Substitutions in a nanobody against an acyl carrier protein

The target is an acyl carrier protein from uncultured Oscillibacter sp.

Target sequence: MDSVMERIDKVFKIVFPGKDLTVDEGTTPDEVEGWDSLQHINLLSLLEDEFGIQFDVEQIVSMETVGDIARAVRDLI

Starting nanobody, numbered sequentially: QVQLQESGGGLVQPGGSLRLSCAASGDFFSYYNVGWYRQAPGHQRELVAVKEVFFSPEYTESVKGRFTISRDNARKMVYLQMNSLKPEDTAVYYCNAKLAPILLRYGDGYNYWGQGTQVTVSS

Computed backbone of the complex, before any changes:
Amino acid sequence: MDSVMERIDKVFKIVFPGKDLTVDEGTTPDEVEGWDSLQHINLLSLLEDEFGIQFDVEQIVSMETVGDIARAVRDLI
Amino acid sequence: QVQLQESGGGLVQPGGSLRLSCAASGDFFSYYNVGWYRQAPGHQRELVAVKEVFFSPEYTESVKGRFTISRDNARKMVYLQMNSLKPEDTAVYYCNAKLAPILLRYGDGYNYWGQGTQVTVSS
Repeated sequence: MDSVMERIDKVFKIVFPGKDLTVDEGTTPDEVEGWDSLQHINLLSLLEDEFGIQFDVEQIVSMETVGDIARAVRDLI
Repeated sequence: QVQLQESGGGLVQPGGSLRLSCAASGDFFSYYNVGWYRQAPGHQRELVAVKEVFFSPEYTESVKGRFTISRDNARKMVYLQMNSLKPEDTAVYYCNAKLAPILLRYGDGYNYWGQGTQVTVSS
């Protein structure tokens, strides 16, 4: 797990506390209990703070997996 | 502004299939969560299926395994494939679009509706 994925996983643990959860690039919302639209907004906001970035709208609408989130982060750092 | 137009309704026998289509117009269709609702006479409009940006489709319990929502962003289309139709599926079906909440700062949270298409399931 690279540095970007490690930091993403740490943010996931903040958003989804009390879950024995480790995410990978193939992870989808179906695999994470409680990952709904509200928590998705919270998650992306916390990732923007963690990495000092701002996702653009085209990145947001094209995301389908944690791997897509990671790609968007890497494109902006 | 989004405008929606449904088609594909009609009369079908129990056990039959129909495919509803919904043509969208306006900008930024890919920013919208899309769905299908239905309303039978004397009942409130009820959710049938929804596809939110990023998330897998969700269905009301009575249609799971029989109905499939899909979308084609390039063509600005929403579909509802309805299989194994039952008399209780008889209703006016409405296409719906609402800006995904994560994108709310780029638009309004208004629900856009089509005019509806009648589906009648009877022998």

All structures and outcomes here are computed predictions, and none has been tested experimentally.

With F55D+I102Q, predicted binding appears greatly diminished, and the mutant cannot be placed reliably. In the starting design, our baseline, F55 of CDR2 lies against target P29, W35, D36, S37 and H40, while I102 of CDR3 meets target H40, I41, L44 and I60. Both substitutions remove hydrophobic surface, and the aspartate may also repel D36.

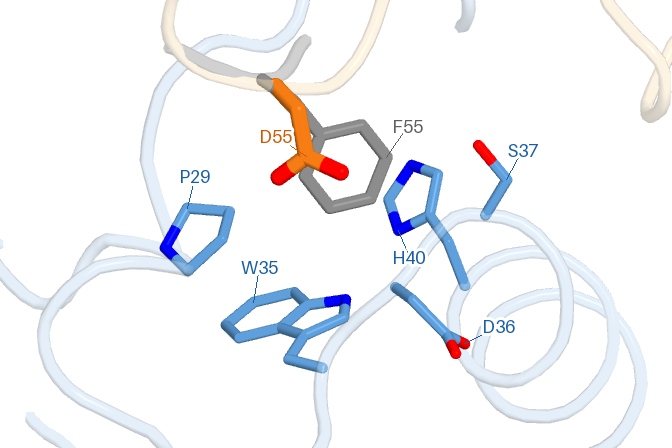
F55D overlaid on the baseline pose, with the old side chain gray, the new one orange, and target P29, W35, D36, S37 and H40 blue. Each close-up shows one of several predicted models, with close polar atoms joined by dashes; some don't hold up in repeat predictions, and the text doesn't count them.

Relative to the baseline, F54N+F55M makes the nanobody a poorer predicted binder. F54, also in CDR2, normally nestles among target P29, W35, H40, M63 and E64. With both rings gone the docking is uncertain; a small amide and a flexible thioether probably cannot replace their broad faces.

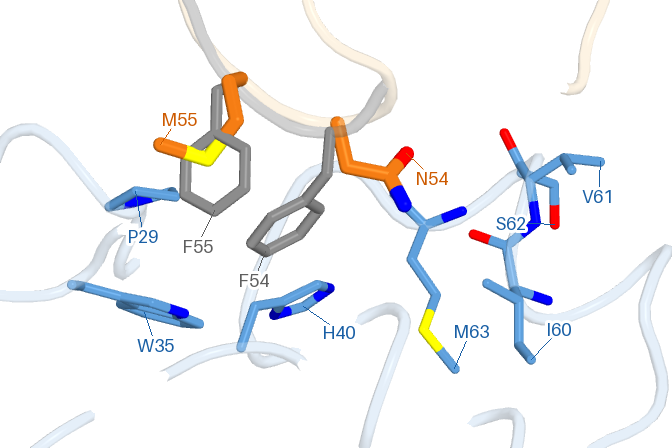
F54N+F55M overlaid on the baseline pose, near target P29, W35, H40 and M63.

After F54K+I102M, we expect a large loss in affinity. No dependable complex emerges. Lysine brings charge to the largely nonpolar site of F54, and methionine lacks the branching of I102, so either could be responsible.

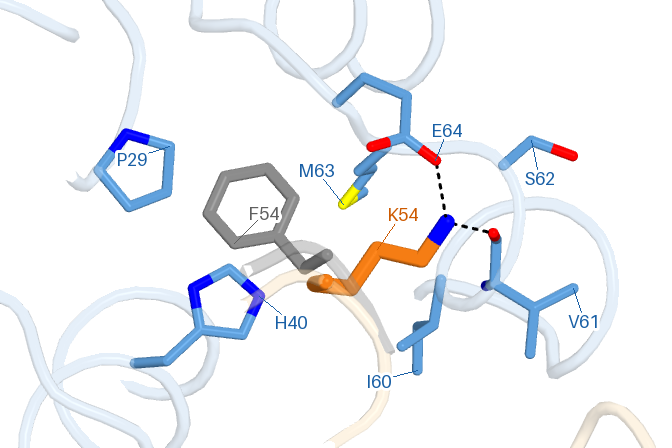
F54K near target P29, H40, M63 and E64.

In the presence of S56T+P101V, modelled binding is much weaker, with no settled pose. The nanobody's S56 had hydrogen-bonded to target D30, while P101 only grazed target I41. Threonine keeps a hydroxyl, so perhaps losing proline's restraint on CDR3 matters, but the pair leaves that unresolved.

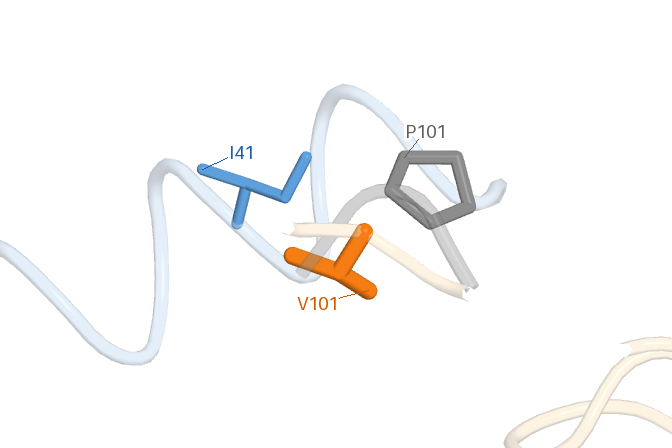
P101V overlaid on the baseline pose, beside target I41.

Compared with the baseline, L103V+Y106F gives a better predicted binder. In CDR3, valine keeps the leucine's contact with target V57 but lets go of I60, and F106 loses the tyrosine's steady contact with V57. Elsewhere, nanobody Y31 gains packing against target E58, and nanobody V53 against target V61. The loops may settle more comfortably, though neither substitution can be credited alone. This becomes the baseline.

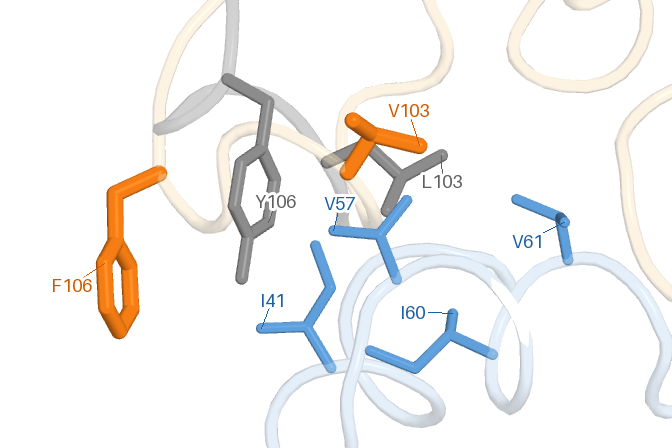
L103V+Y106F with target I41, V57, I60 and V61.

After F55L, predicted affinity falls sharply and the binding mode becomes uncertain. This substitution stands alone, so it is informative: leucine is still hydrophobic, which suggests that the surface around target P29, W35 and H40 needs the size or flatness of a ring.

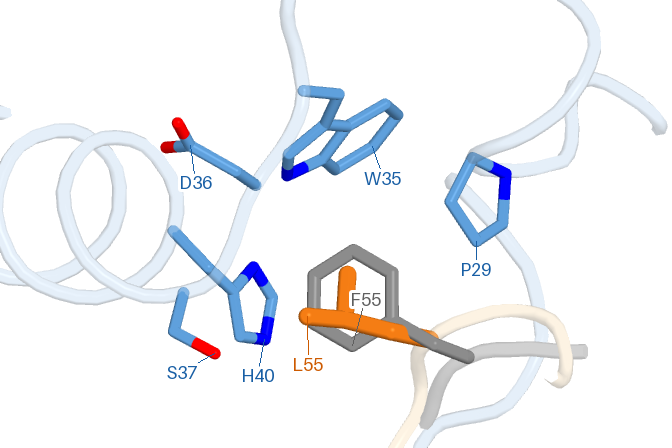
F55L among target P29, W35, D36, S37 and H40.

With F55Y+I102V, computed binding appears severely diminished, and no reliable pose is found. These are conservative changes: a hydroxyl added near target W35 and D36, and a carbon removed near target I41 and L44. At least one site seems to demand a very exact fit.

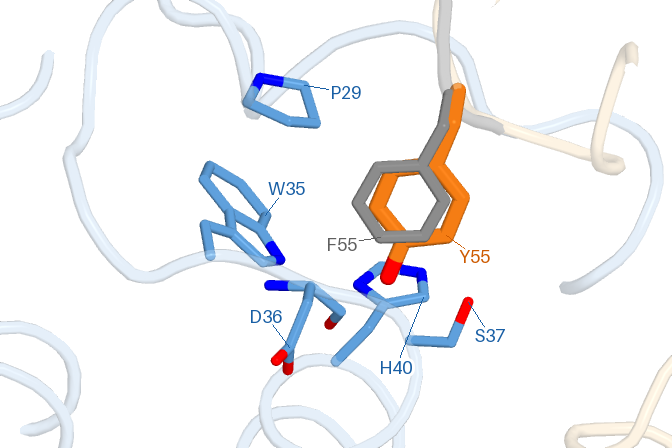
F55Y overlaid on the baseline pose, near target P29, W35, D36, S37 and H40.

Against the baseline, S30V+S56N makes a poorer binder in the prediction. Position 30, in CDR1, still only brushes target V61, while N56 keeps the hydrogen bond to target D30 and adds packing there. Nanobody F106 gains target V57 and I60, and Y31 loses its packing on target E58. These contacts do not readily explain the decline.

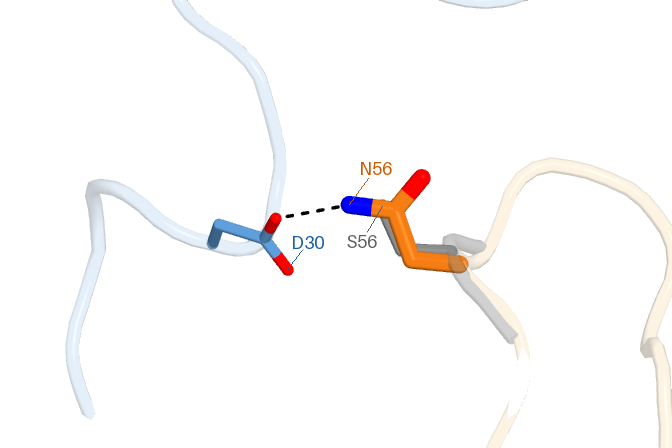
S56N beside target D30.

After F54R, the model predicts a large loss in affinity and cannot dock the nanobody with confidence. The phenylalanine had touched target P29, W35, H40, M63, E64 and T65. Despite the nearby glutamate, this site probably suits a nonpolar ring much better than a guanidinium, which is costly to strip of water.

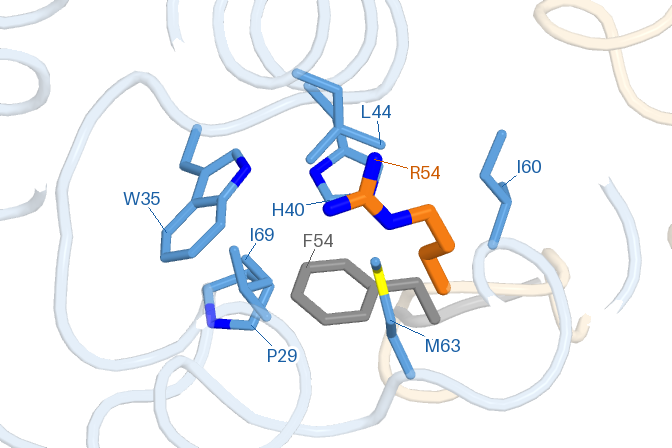
F54R overlaid on the baseline pose, near target P29, W35, H40, M63 and I69.

In the presence of Y31V+I102A, predicted binding is greatly reduced and the pose is unresolved. Y31 of CDR1 had rested on target V57, E58 and V61, hydrogen-bonding to E58. Valine cannot make that bond, and alanine at 102 would leave a gap against the target helix carrying I41 and L44. Both may contribute.

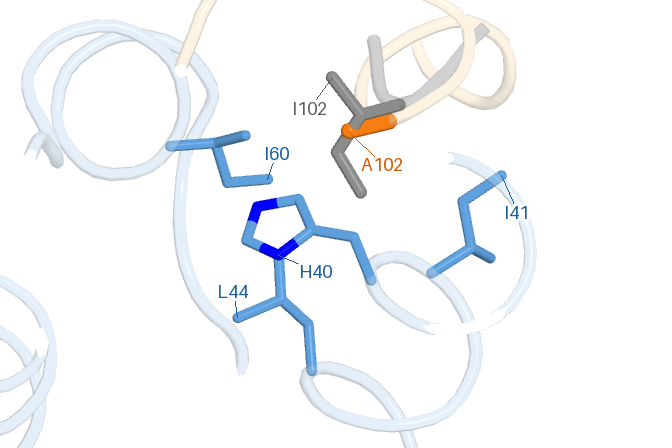
I102A facing target H40, I41, L44 and I60.

Relative to the baseline, V53I+N111D yields a stronger predicted binder. In CDR2, isoleucine keeps the valine's contact with target V61 and may fill the space better. Position 111, in CDR3, has no lasting target contact either way. Nanobody F106 picks up target V57, while Y31 loses packing against target E58. The gain cannot be apportioned, and both substitutions are carried forward.

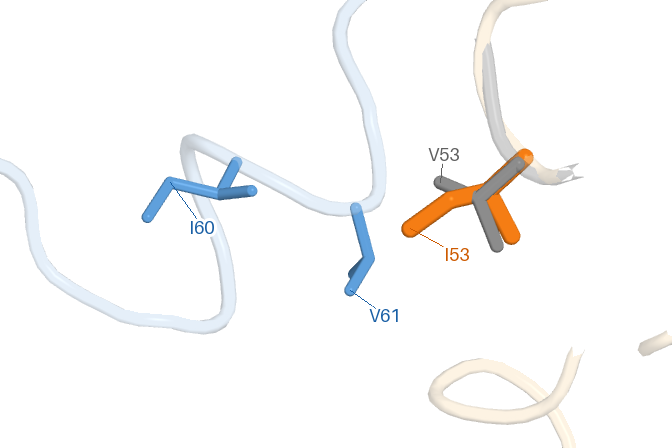
V53I beside target I60 and V61.

After F54Y+F106R, expected affinity drops far below the baseline, with no trustworthy pose. Tyrosine adds a hydroxyl to the closely surrounded site of F54, and arginine puts charge where F106 now lies against target V57 and I60. Either could spoil a hydrophobic contact.

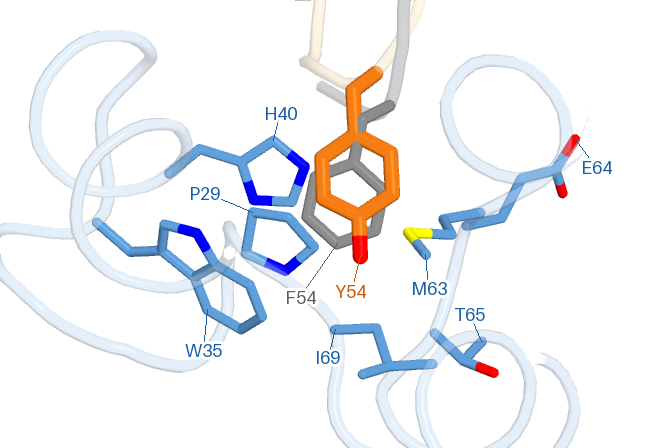
F54Y among target P29, W35, H40, M63, E64, T65 and I69.

With E52I, modelled binding appears much diminished. This CDR2 glutamate hydrogen-bonded to target S37 in the starting design but only skims it in the baseline, and isoleucine makes no steady contact. So small a contact change hardly explains the loss; the glutamate may also help shape the loop bearing F54 and F55.

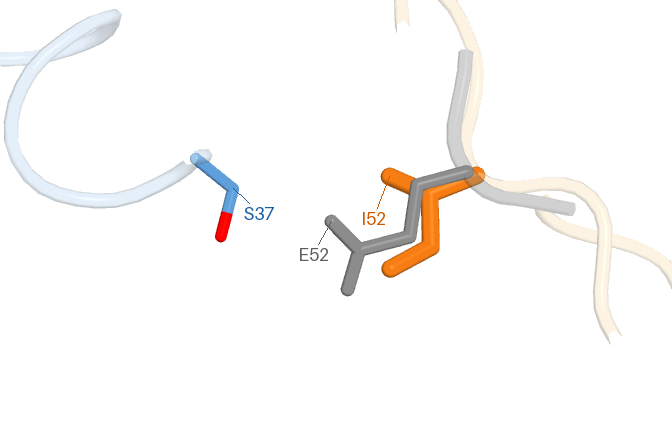
E52I near target S37.

Compared with the baseline, G107M makes the nanobody a better predicted binder. Neither residue at this CDR3 position holds a target contact, although nanobody Y31 regains its packing against target E58. The effect is presumably indirect, perhaps because replacing glycine restricts the loop's flexibility. M107 joins the baseline.

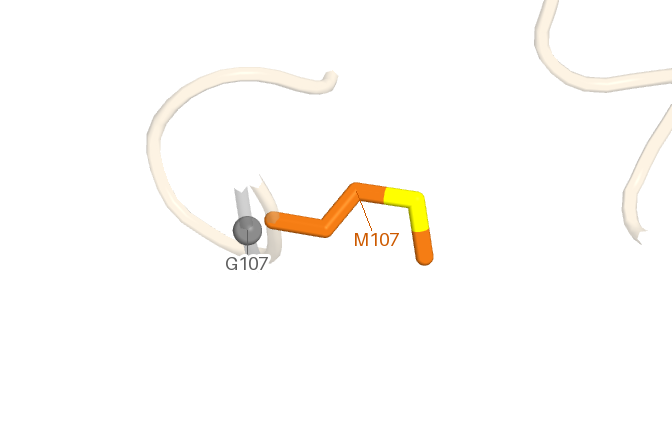
G107M, with no target residue close enough to be drawn.

After I53A+R105H, we expect a steep loss in affinity. Alanine only grazes target V61 and M63, where isoleucine sat firmly on V61, and histidine gives up the salt bridge from R105 of CDR3 to target E48. Nanobody I102 also loses target L44, and F106 loses target D56, though F54 gains target I69. Lost packing and lost charge pairing are both plausible causes.

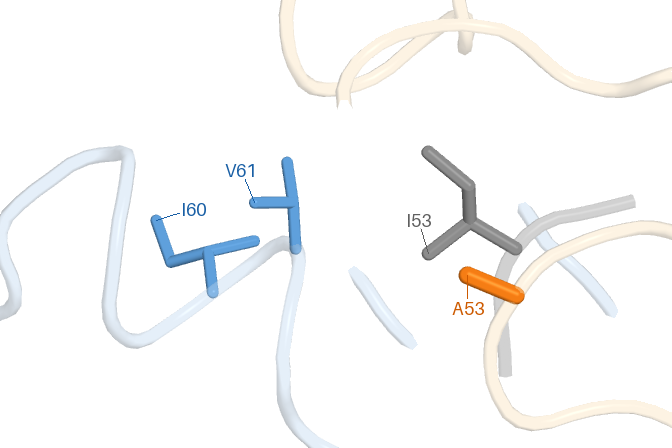
I53A beside target I60 and V61.

In the presence of Y31H+F55Q, computed binding weakens greatly, and the complex is poorly defined. Histidine is probably too short to reproduce the tyrosine's bond to target E58, and glutamine offers no ring to target W35 and H40. Given the F55L result, position 55 could account for this by itself.

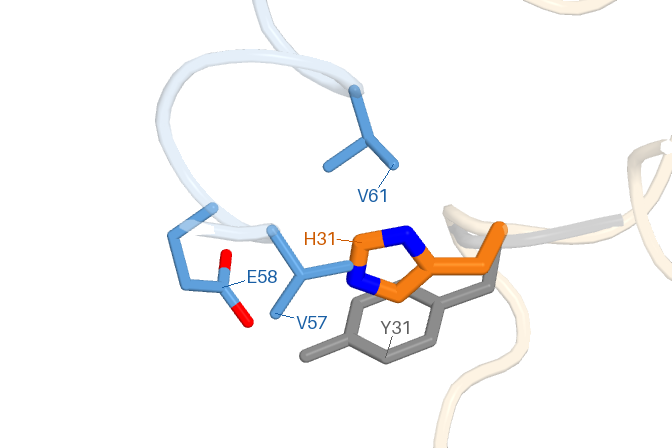
Y31H overlaid on the baseline pose, near target V57, E58 and V61.

Relative to the baseline, S30Q+I102H gives a far poorer predicted binder. Q30 stays peripheral, just reaching target E58 and V61. H102 keeps target I60 and meets H40, but loses the isoleucine's contacts with I41 and L44. A polar ring on that aliphatic patch seems the likelier culprit, though it is not tested alone.

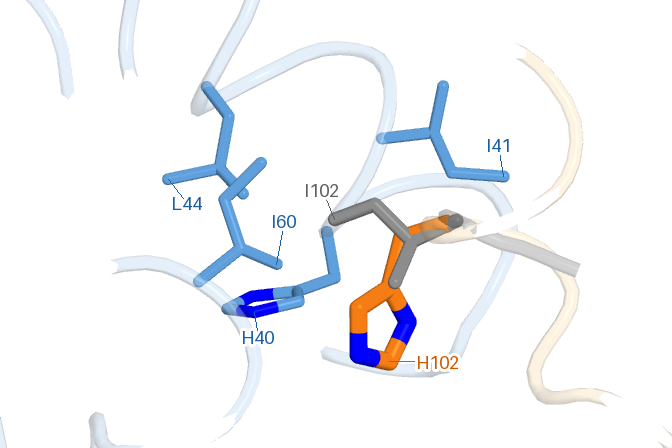
I102H with target H40, I41, L44 and I60.

After V103F, predicted affinity falls below the baseline. The ring extends the valine's contact with target V57 to I60 and V61, and nanobody F54 gains I60. However, Y31 loses packing against target E58, I53 loses target V61, and F54 loses target P29. The extra bulk seems to displace its neighbors.

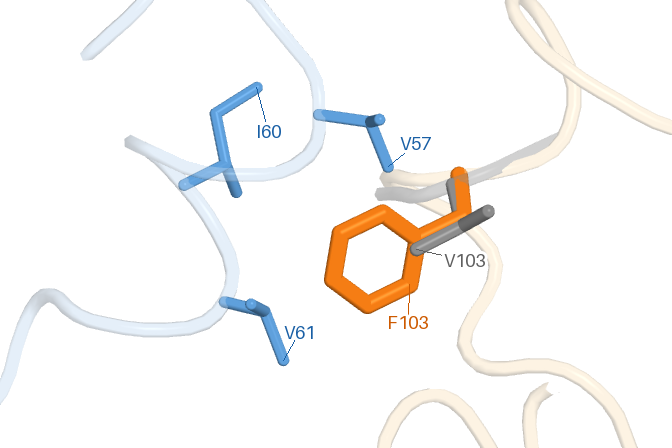
V103F against target V57, I60 and V61.

The best design overall carries V53I+L103V+Y106F+G107M+N111D. It is predicted to bind far better than the starting nanobody, with a confidently modelled interface.

Final sequence: QVQLQESGGGLVQPGGSLRLSCAASGDFFSYYNVGWYRQAPGHQRELVAVKEIFFSPEYTESVKGRFTISRDNARKMVYLQMNSLKPEDTAVYYCNAKLAPIVLRFMDGYDYWGQGTQVTVSS

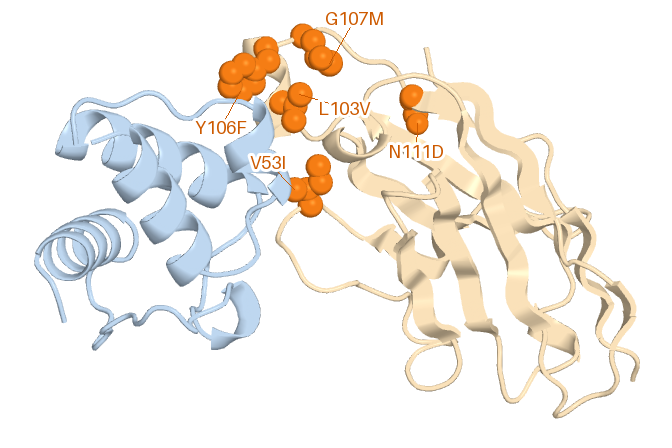
The final complex, with the target pale blue, the nanobody pale orange, and side chains that differ from the start as orange spheres.

For this target, the predictions favor phenylalanines at nanobody positions 54 and 55, covering the surface around target P29, W35 and H40. They favor isoleucine at 102 against target I41, L44 and I60, although that position was only changed alongside others. The target's V57, I60 and V61 patch is served by I53, a compact V103, F106 and Y31. Polar pairs complete the interface, from nanobody to target: Y31 to E58, E52 to S37, S56 to D30 and R105 to E48. Away from the contacts, methionine is favored over glycine at 107.

The predictions argue against charge at 54, even a hydrophobic replacement like leucine at 55, isoleucine in place of E52, and a bulky ring at 103. Less directly, they also discourage smaller or polar side chains at 102.